# Reading side-chain substitutions in a minibinder for a DsrE family protein

The binder covers a largely nonpolar surface on a DsrE family protein from a Chloroflexota bacterium, where the target's last β-strand runs beside a helix. An 82-residue minibinder, it lays its first helix across this patch and pairs its fourth strand with the target's strand.

Target sequence: MHLVLCLLSGPRSEGAHTVKALATAALEGGHRVSVFLAGDGTGHGETLAPLRQAGARVVGCSADAAVRGWDRPGMPGRGSFVDLGEMAADADHLLVF

Starting binder: MRADVEVKNDILRIDIDRSDGSKETFERDLSKVSDDSKAMAVLILKFIFEGMVNTLIIFLPEGIVITAIRKGDDVEVRIEQN

Predicted structure:
Amino acid sequence: MHLVLCLLSGPRSEGAHTVKALATAALEGGHRVSVFLAGDGTGHGETLAPLRQAGARVVGCSADAAVRGWDRPGMPGRGSFVDLGEMAADADHLLVF
Amino acid sequence: MRADVEVKNDILRIDIDRSDGSKETFERDLSKVSDDSKAMAVLILKFIFEGMVNTLIIFLPEGIVITAIRKGDDVEVRIEQN
Repeated sequence: MHLVLCLLSGPRSEGAHTVKALATAALEGGHRVSVFLAGDGTGHGETLAPLRQAGARVVGCSADAAVRGWDRPGMPGRGSFVDLGEMAADADHLLVF
Repeated sequence: MRADVEVKNDILRIDIDRSDGSKETFERDLSKVSDDSKAMAVLILKFIFEGMVNTLIIFLPEGIVITAIRKGDDVEVRIEQN
């Protein structure tokens, strides 16, 4: 199973906590997890490093980050909504927070 | 099937022309949802209608949940608020 989680809300949101919990559980169950960061979600820098170390693919919209002043080298996997579309085409489920 | 998705005057509107010729409209007041979240919800909703994904669930503030599931050439939509 491939689960794609799109995170629109910032680092302190309830949605961010839910994404981390779902991603952790899915990875422990042996499933593939991709996380796409958009909008305010592009503010998630090192807070998602444990998910990447556990095997999740993490990609963020560099345009959204740049608009918010977060376009910096520390941003996980720089990308765009094209990457989300490619993830979604390979996904069983797309959940947006 | 064809679908149009927009937000106008804080109202999300999804118009569906189904493959059997029938028409359906879904509306939801998103006045308590930020403008950025509204715009991104519209963009992401188009993924299911453009066939890029088969299952989509969007969780919005105020307990609003949008579920869209592709079944063949049509998409079933449900908007709930808890």

All structures and binding changes here are computed predictions, not experimental observations. Each variant makes one substitution in the binder and is compared with the template, the best design up to that point.

## F59I

What happens when isoleucine replaces F59 in the binder's fourth strand? Predicted binding is reduced. F59 makes a backbone hydrogen bond with target V96 and rests against target F97, whereas the variant cannot be placed reliably. Losing the contact between two aromatic rings may be responsible.

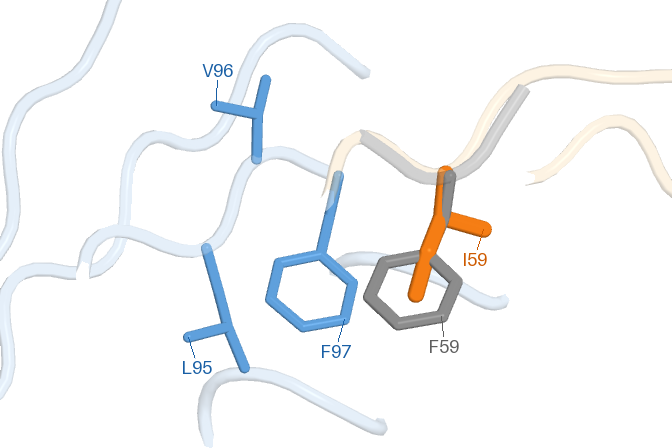
F59I with target L95, V96 and F97; in the close-ups, the old side chain is gray, the new one orange and the target's residues blue. Throughout, dashed lines are the polar contacts of just the one model drawn; the text follows the consensus of the predictions, so the two can differ.

## F47Q

How does glutamine fare in place of F47 in the binder's first helix? It reduces predicted binding. The phenylalanine lies over L84 and G85 of the target's helix, and no dependable arrangement emerges with glutamine. A flexible, polar amide is probably a poor cover for this nonpolar spot.

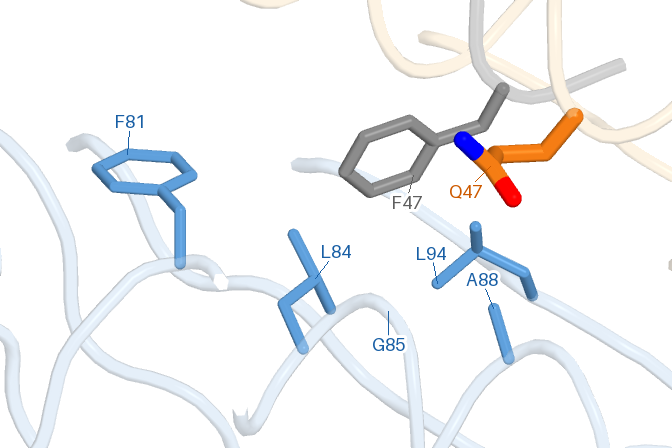
F47Q with target F81, L84, G85, A88 and L94.

## I44A

What follows from trimming the binder's helix residue I44 to alanine? Predicted binding is greatly improved, and this variant becomes the template. Isoleucine presses on target V96, while alanine only grazes L94 and V96. However, binder M40 trades its contacts with target A38 and G39 for C6, L84 and V96. Isoleucine may have been crowding the interface, keeping the methionine from settling among these hydrophobic residues.

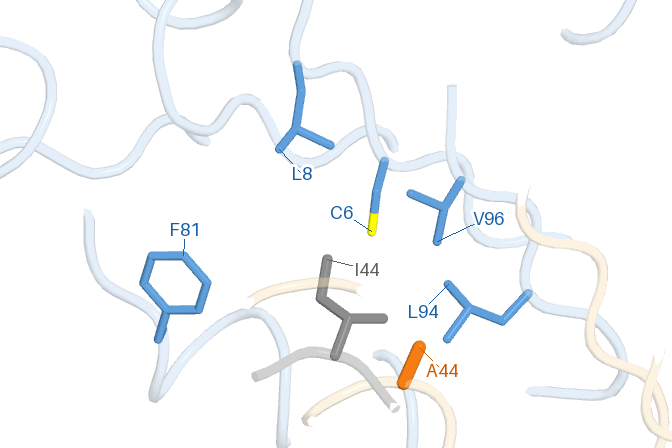
I44A with target C6, L8, F81, L94 and V96.

## L43I

What does swapping L43, in the same helix, for its isomer do? Predicted binding is reduced. Both side chains touch target F81, so the contacts do not explain the difference. Isoleucine branches at the β-carbon, next to the backbone, which may suit the helix less well.

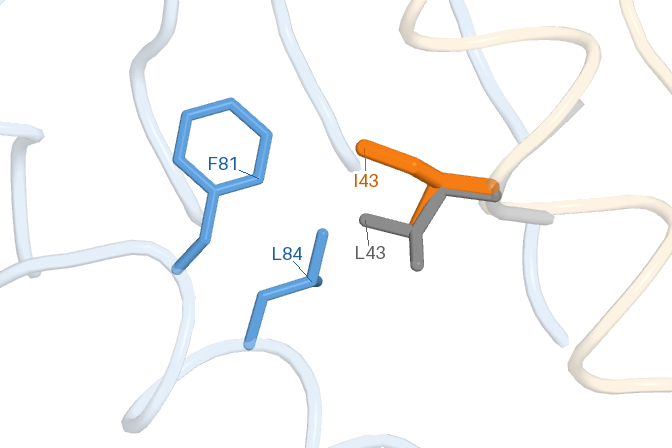
L43I with target F81 and L84.

## V53W

How does tryptophan behave at V53, in the loop before the binder's fourth strand? Predicted binding is sharply reduced. Valine nestles against target A88, A91 and L94, but the variant's position on the target is uncertain. The double ring is probably too bulky for this recess.

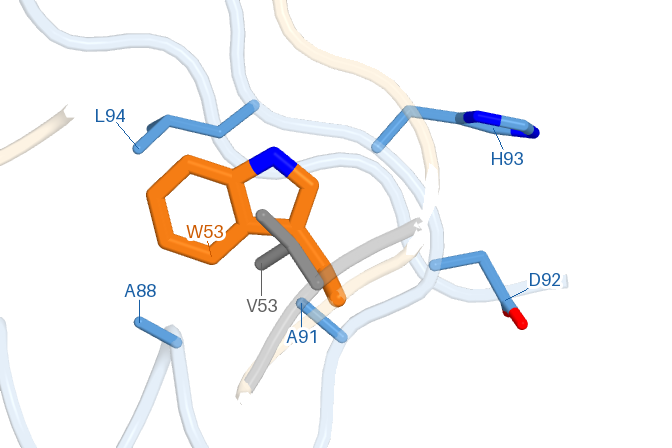
V53W laid onto the earlier design's pose, with target A88, A91, D92, H93 and L94.

## L56F

What is the effect of phenylalanine at L56 in the binder's strand? There is a large reduction in predicted binding. Leucine sits against target L94, and the variant yields no trustworthy complex. Both side chains are hydrophobic, so the ring's size and rigidity are the likelier problem.

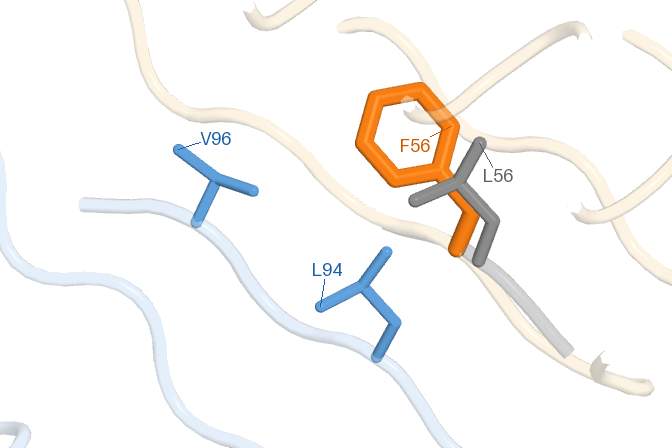
L56F with target L94 and V96.

## A44V

What happens when the template's A44 becomes valine? Predicted binding is greatly improved, and valine is carried forward. Where alanine only brushes target L94 and V96, valine packs against both. One carbon smaller than the original isoleucine, it seems to fill the space without crowding it.

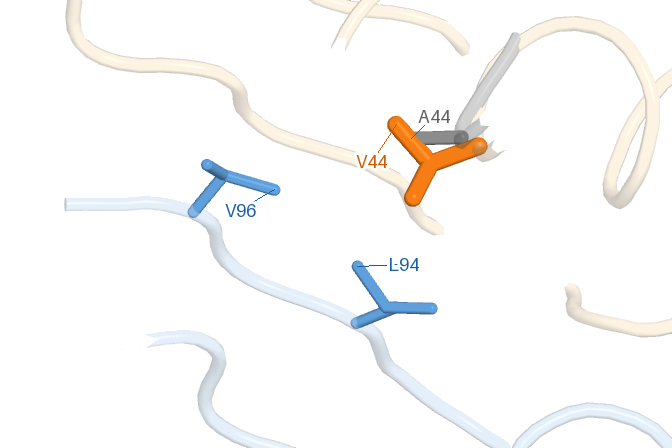
A44V with target L94 and V96.

## T55I

How does isoleucine compare with T55 in the binder's strand? Predicted binding is much reduced. Threonine makes backbone hydrogen bonds with target D92 and L94, and both touches and hydrogen-bonds to H93. Isoleucine keeps the L94 bond and still touches H93, but loses the other two bonds. The missing hydroxyl, the added bulk or both could be responsible.

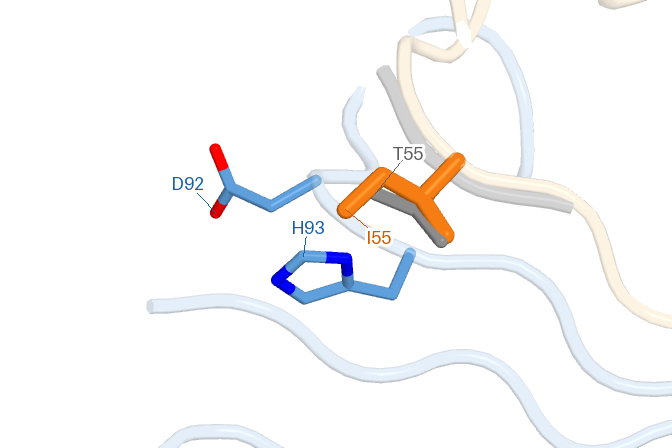
T55I with target D92 and H93.

## T55Q

And what does glutamine do at that position? It greatly reduces predicted binding. The hydrogen bonds to target H93 and L94 survive, but the backbone bonds from binder positions 54 and 55 to target D92 disappear. Binder M52 and V53 also lose touch with target A88. Being able to bond with H93 is apparently not enough.

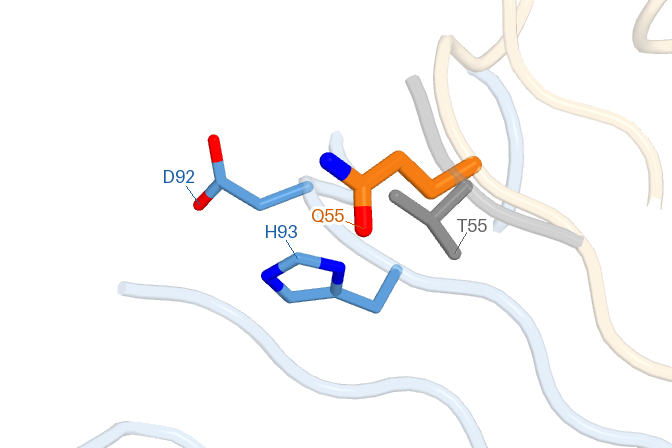
T55Q with target D92 and H93.

## F47L

What comes of putting leucine at the binder's F47? Predicted binding is strongly reduced. In this template the ring covers target L84, G85 and A88, whereas leucine only skims A88 and L94. Binder M40, M52 and V53 lose contacts with target C6, A88 and A91, respectively. Binder F59 gains target L95, but binder D36 nears the like-charged target D40. Hydrophobicity alone does not seem to replace a broad, flat ring.

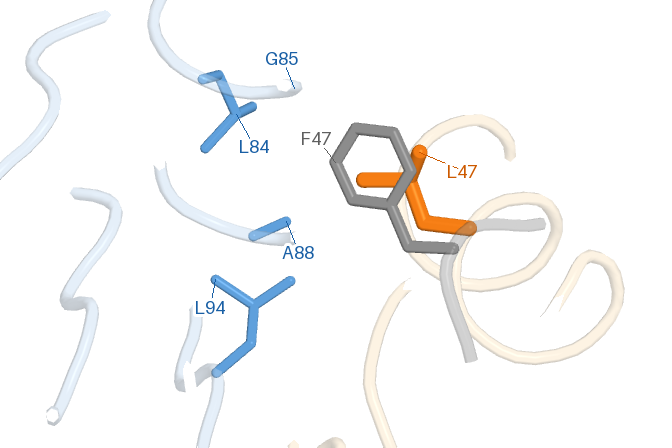
F47L with target L84, G85, A88 and L94.

## V53A

What if the binder's loop residue V53 is shortened to alanine? Predicted binding is greatly reduced. Of valine's contacts with target A88, A91 and L94, only a faint touch on A88 remains. Taken with the tryptophan variant, this suggests a recess that needs filling but has limited room.

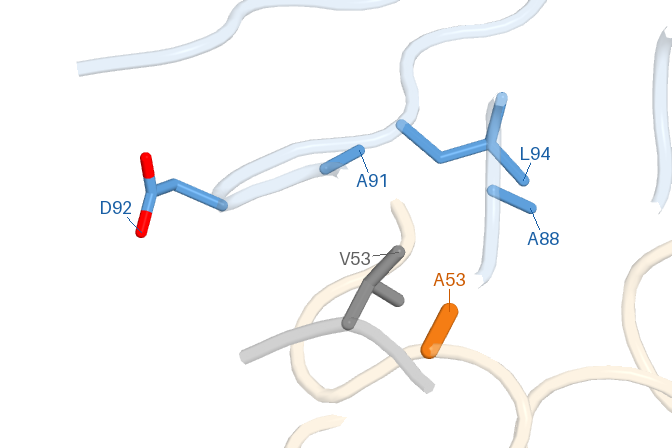
V53A with target A88, A91, D92 and L94.

## S37T

What does threonine do in place of S37 in the binder's helix? Predicted binding is sharply reduced. Either residue only just reaches target L8, although binder N54, some way off, loses its backbone bond to target D92. These contacts do not readily explain so large an effect. Threonine's β-branch may disturb the helix while adding no useful reach.

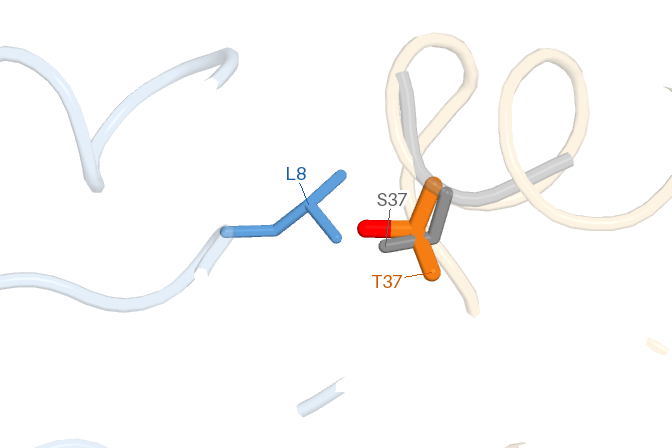
S37T with target L8.

## F47Y

How does tyrosine compare with the binder's F47? Predicted binding is essentially unchanged, and the template keeps phenylalanine. Tyrosine covers the same target residues, L84, G85 and A88. Set beside glutamine and leucine, it points to the aromatic ring as the important feature, plausibly because glycine, having no side chain, lets a ring lie close to the target's helix.

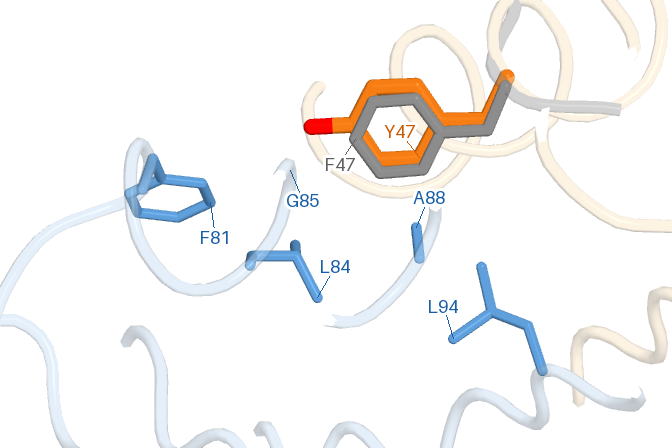
F47Y with target F81, L84, G85, A88 and L94.

## T55S

What is the result of serine at the binder's T55? Predicted binding is about the same, so threonine stays. Serine retains the hydrogen bonds to target H93 and L94, yet gives up the same D92 and A88 contacts as the glutamine variant. Those losses alone therefore cannot explain glutamine's result. The better reading seems to be that this position suits a small side chain bearing a hydroxyl.

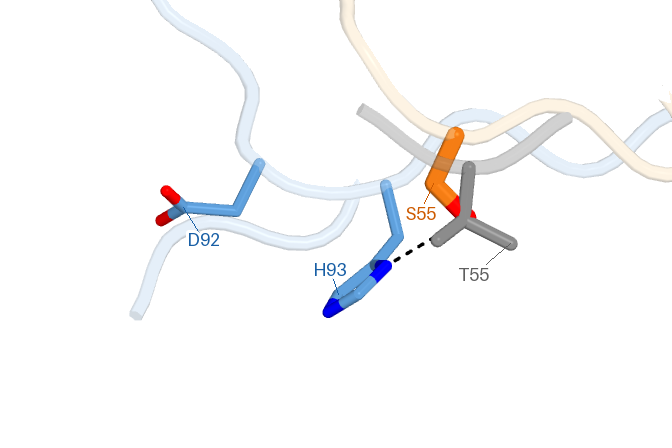
T55S with target D92 and H93.

## V44L

What happens when leucine takes over from the binder's V44? A large reduction in predicted binding follows. Valine fits against target L94 and V96, while the leucine variant has no reliable placement. Both leucine and isoleucine appear too large here and alanine somewhat small, leaving valine the closest fit of the four.

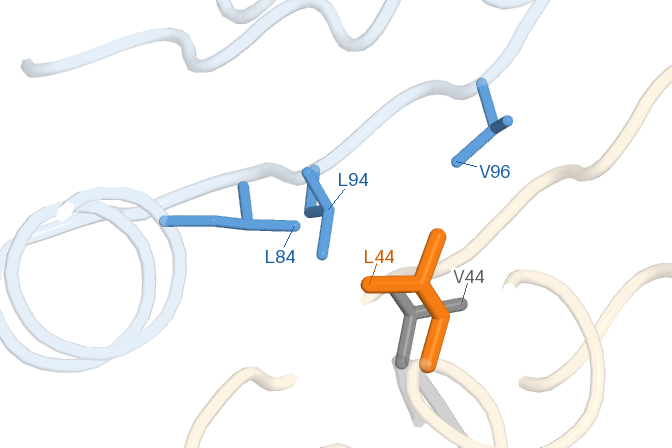
V44L with target L84, L94 and V96.

## I58L

How does leucine fare at I58 in the binder's strand? Predicted binding is greatly reduced. Leucine still touches target V96, and binder F59 now packs there too. However, binder M40 loses V96, and binder T55 loses its backbone bond to target D92. Isoleucine's β-branched shape, well suited to strands, may help hold the neighboring contacts in place.

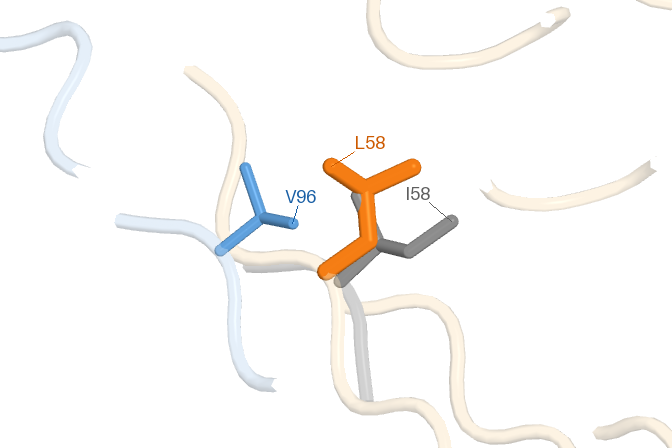
I58L with target V96.

## I58F

What about phenylalanine at the same position? Predicted binding is reduced, though less than with leucine. The ring keeps target V96 and also reaches L8, but binder M40 and T55 suffer the same losses as before. The extra contact may partly offset giving up isoleucine's shape.

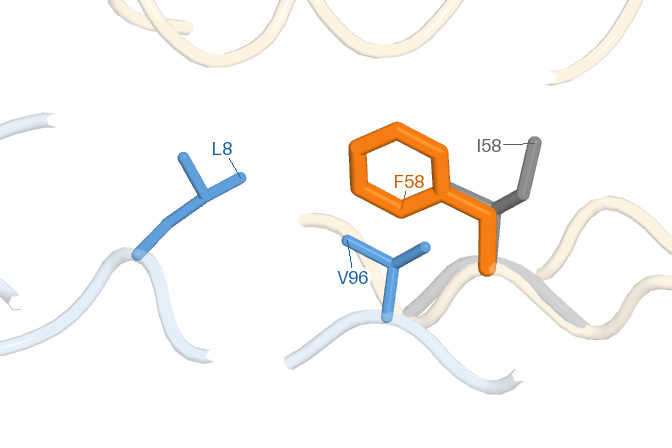
I58F with target L8 and V96.

## S37Y

What does tyrosine do at the binder's S37? Predicted binding is improved, and this variant becomes the template. Serine hardly reaches target L8, whereas tyrosine packs against L8 and F97 and hydrogen-bonds to the F97 backbone. Binder D36 also gains a contact with target G39, though it comes near the like-charged D64. Unlike threonine, tyrosine spans the gap, and its ring and hydroxyl probably both contribute.

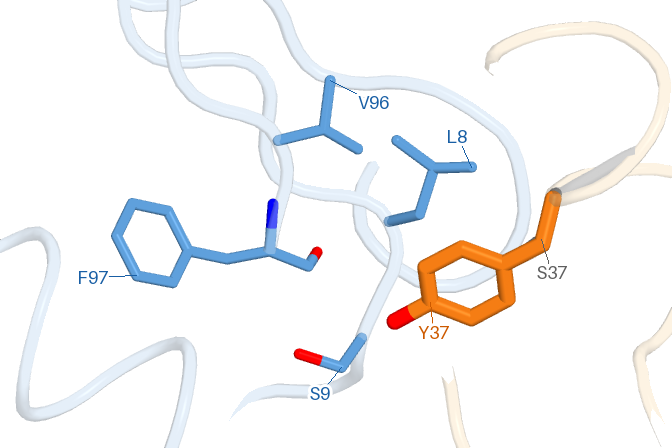
S37Y with target L8, S9, V96 and F97.

## What this target wants from a binder

The best design overall is S37Y/I44V. Its predicted binding is greatly improved over the starting binder, and its interface is modelled with confidence.

Final binder: MRADVEVKNDILRIDIDRSDGSKETFERDLSKVSDDYKAMAVLVLKFIFEGMVNTLIIFLPEGIVITAIRKGDDVEVRIEQN

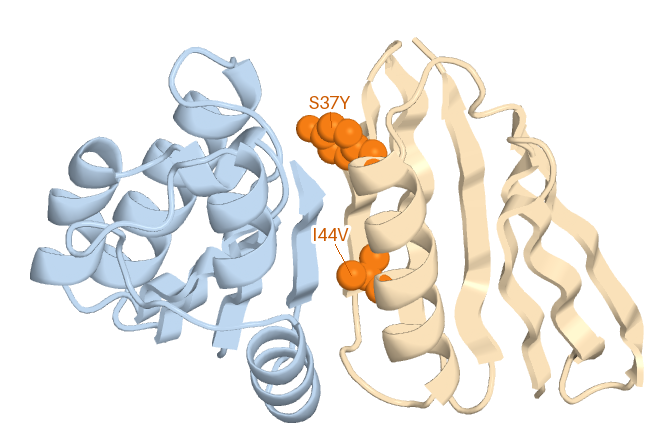
The whole final complex, with the target pale blue, the binder pale orange and the side chains that differ from the start as orange spheres.

Along the binder's helix, the predictions favor closely fitted, mostly hydrophobic side chains. They prefer tyrosine at 37 to reach target L8 and F97, leucine at 43 against F81, valine at 44 against L94 and V96, and phenylalanine or tyrosine at 47 over L84, G85 and A88. Binder M40 sits among target C6, L8, F81, L84 and V96, and binder D36 forms a salt bridge with target R68, though neither position is varied here.

In the binder's loop and strand, residues 54, 55, 57 and 59 make backbone hydrogen bonds with target D92, L94 and V96. Around this pairing, the predictions favor valine at 53 in the recess by target A88, and threonine or serine at 55 beside H93. They also favor leucine at 56 against L94, isoleucine at 58 against V96, and phenylalanine at 59 against F97.

The predictions argue against anything larger than valine at 44, a much larger or smaller residue at 53, a longer side chain at 55, a ring at 56 or 58, and the loss of a ring at 47 or 59. Even seemingly conservative substitutions such as S37T, L43I and I58L reduce predicted binding, suggesting that shape matters on this surface as much as chemical class.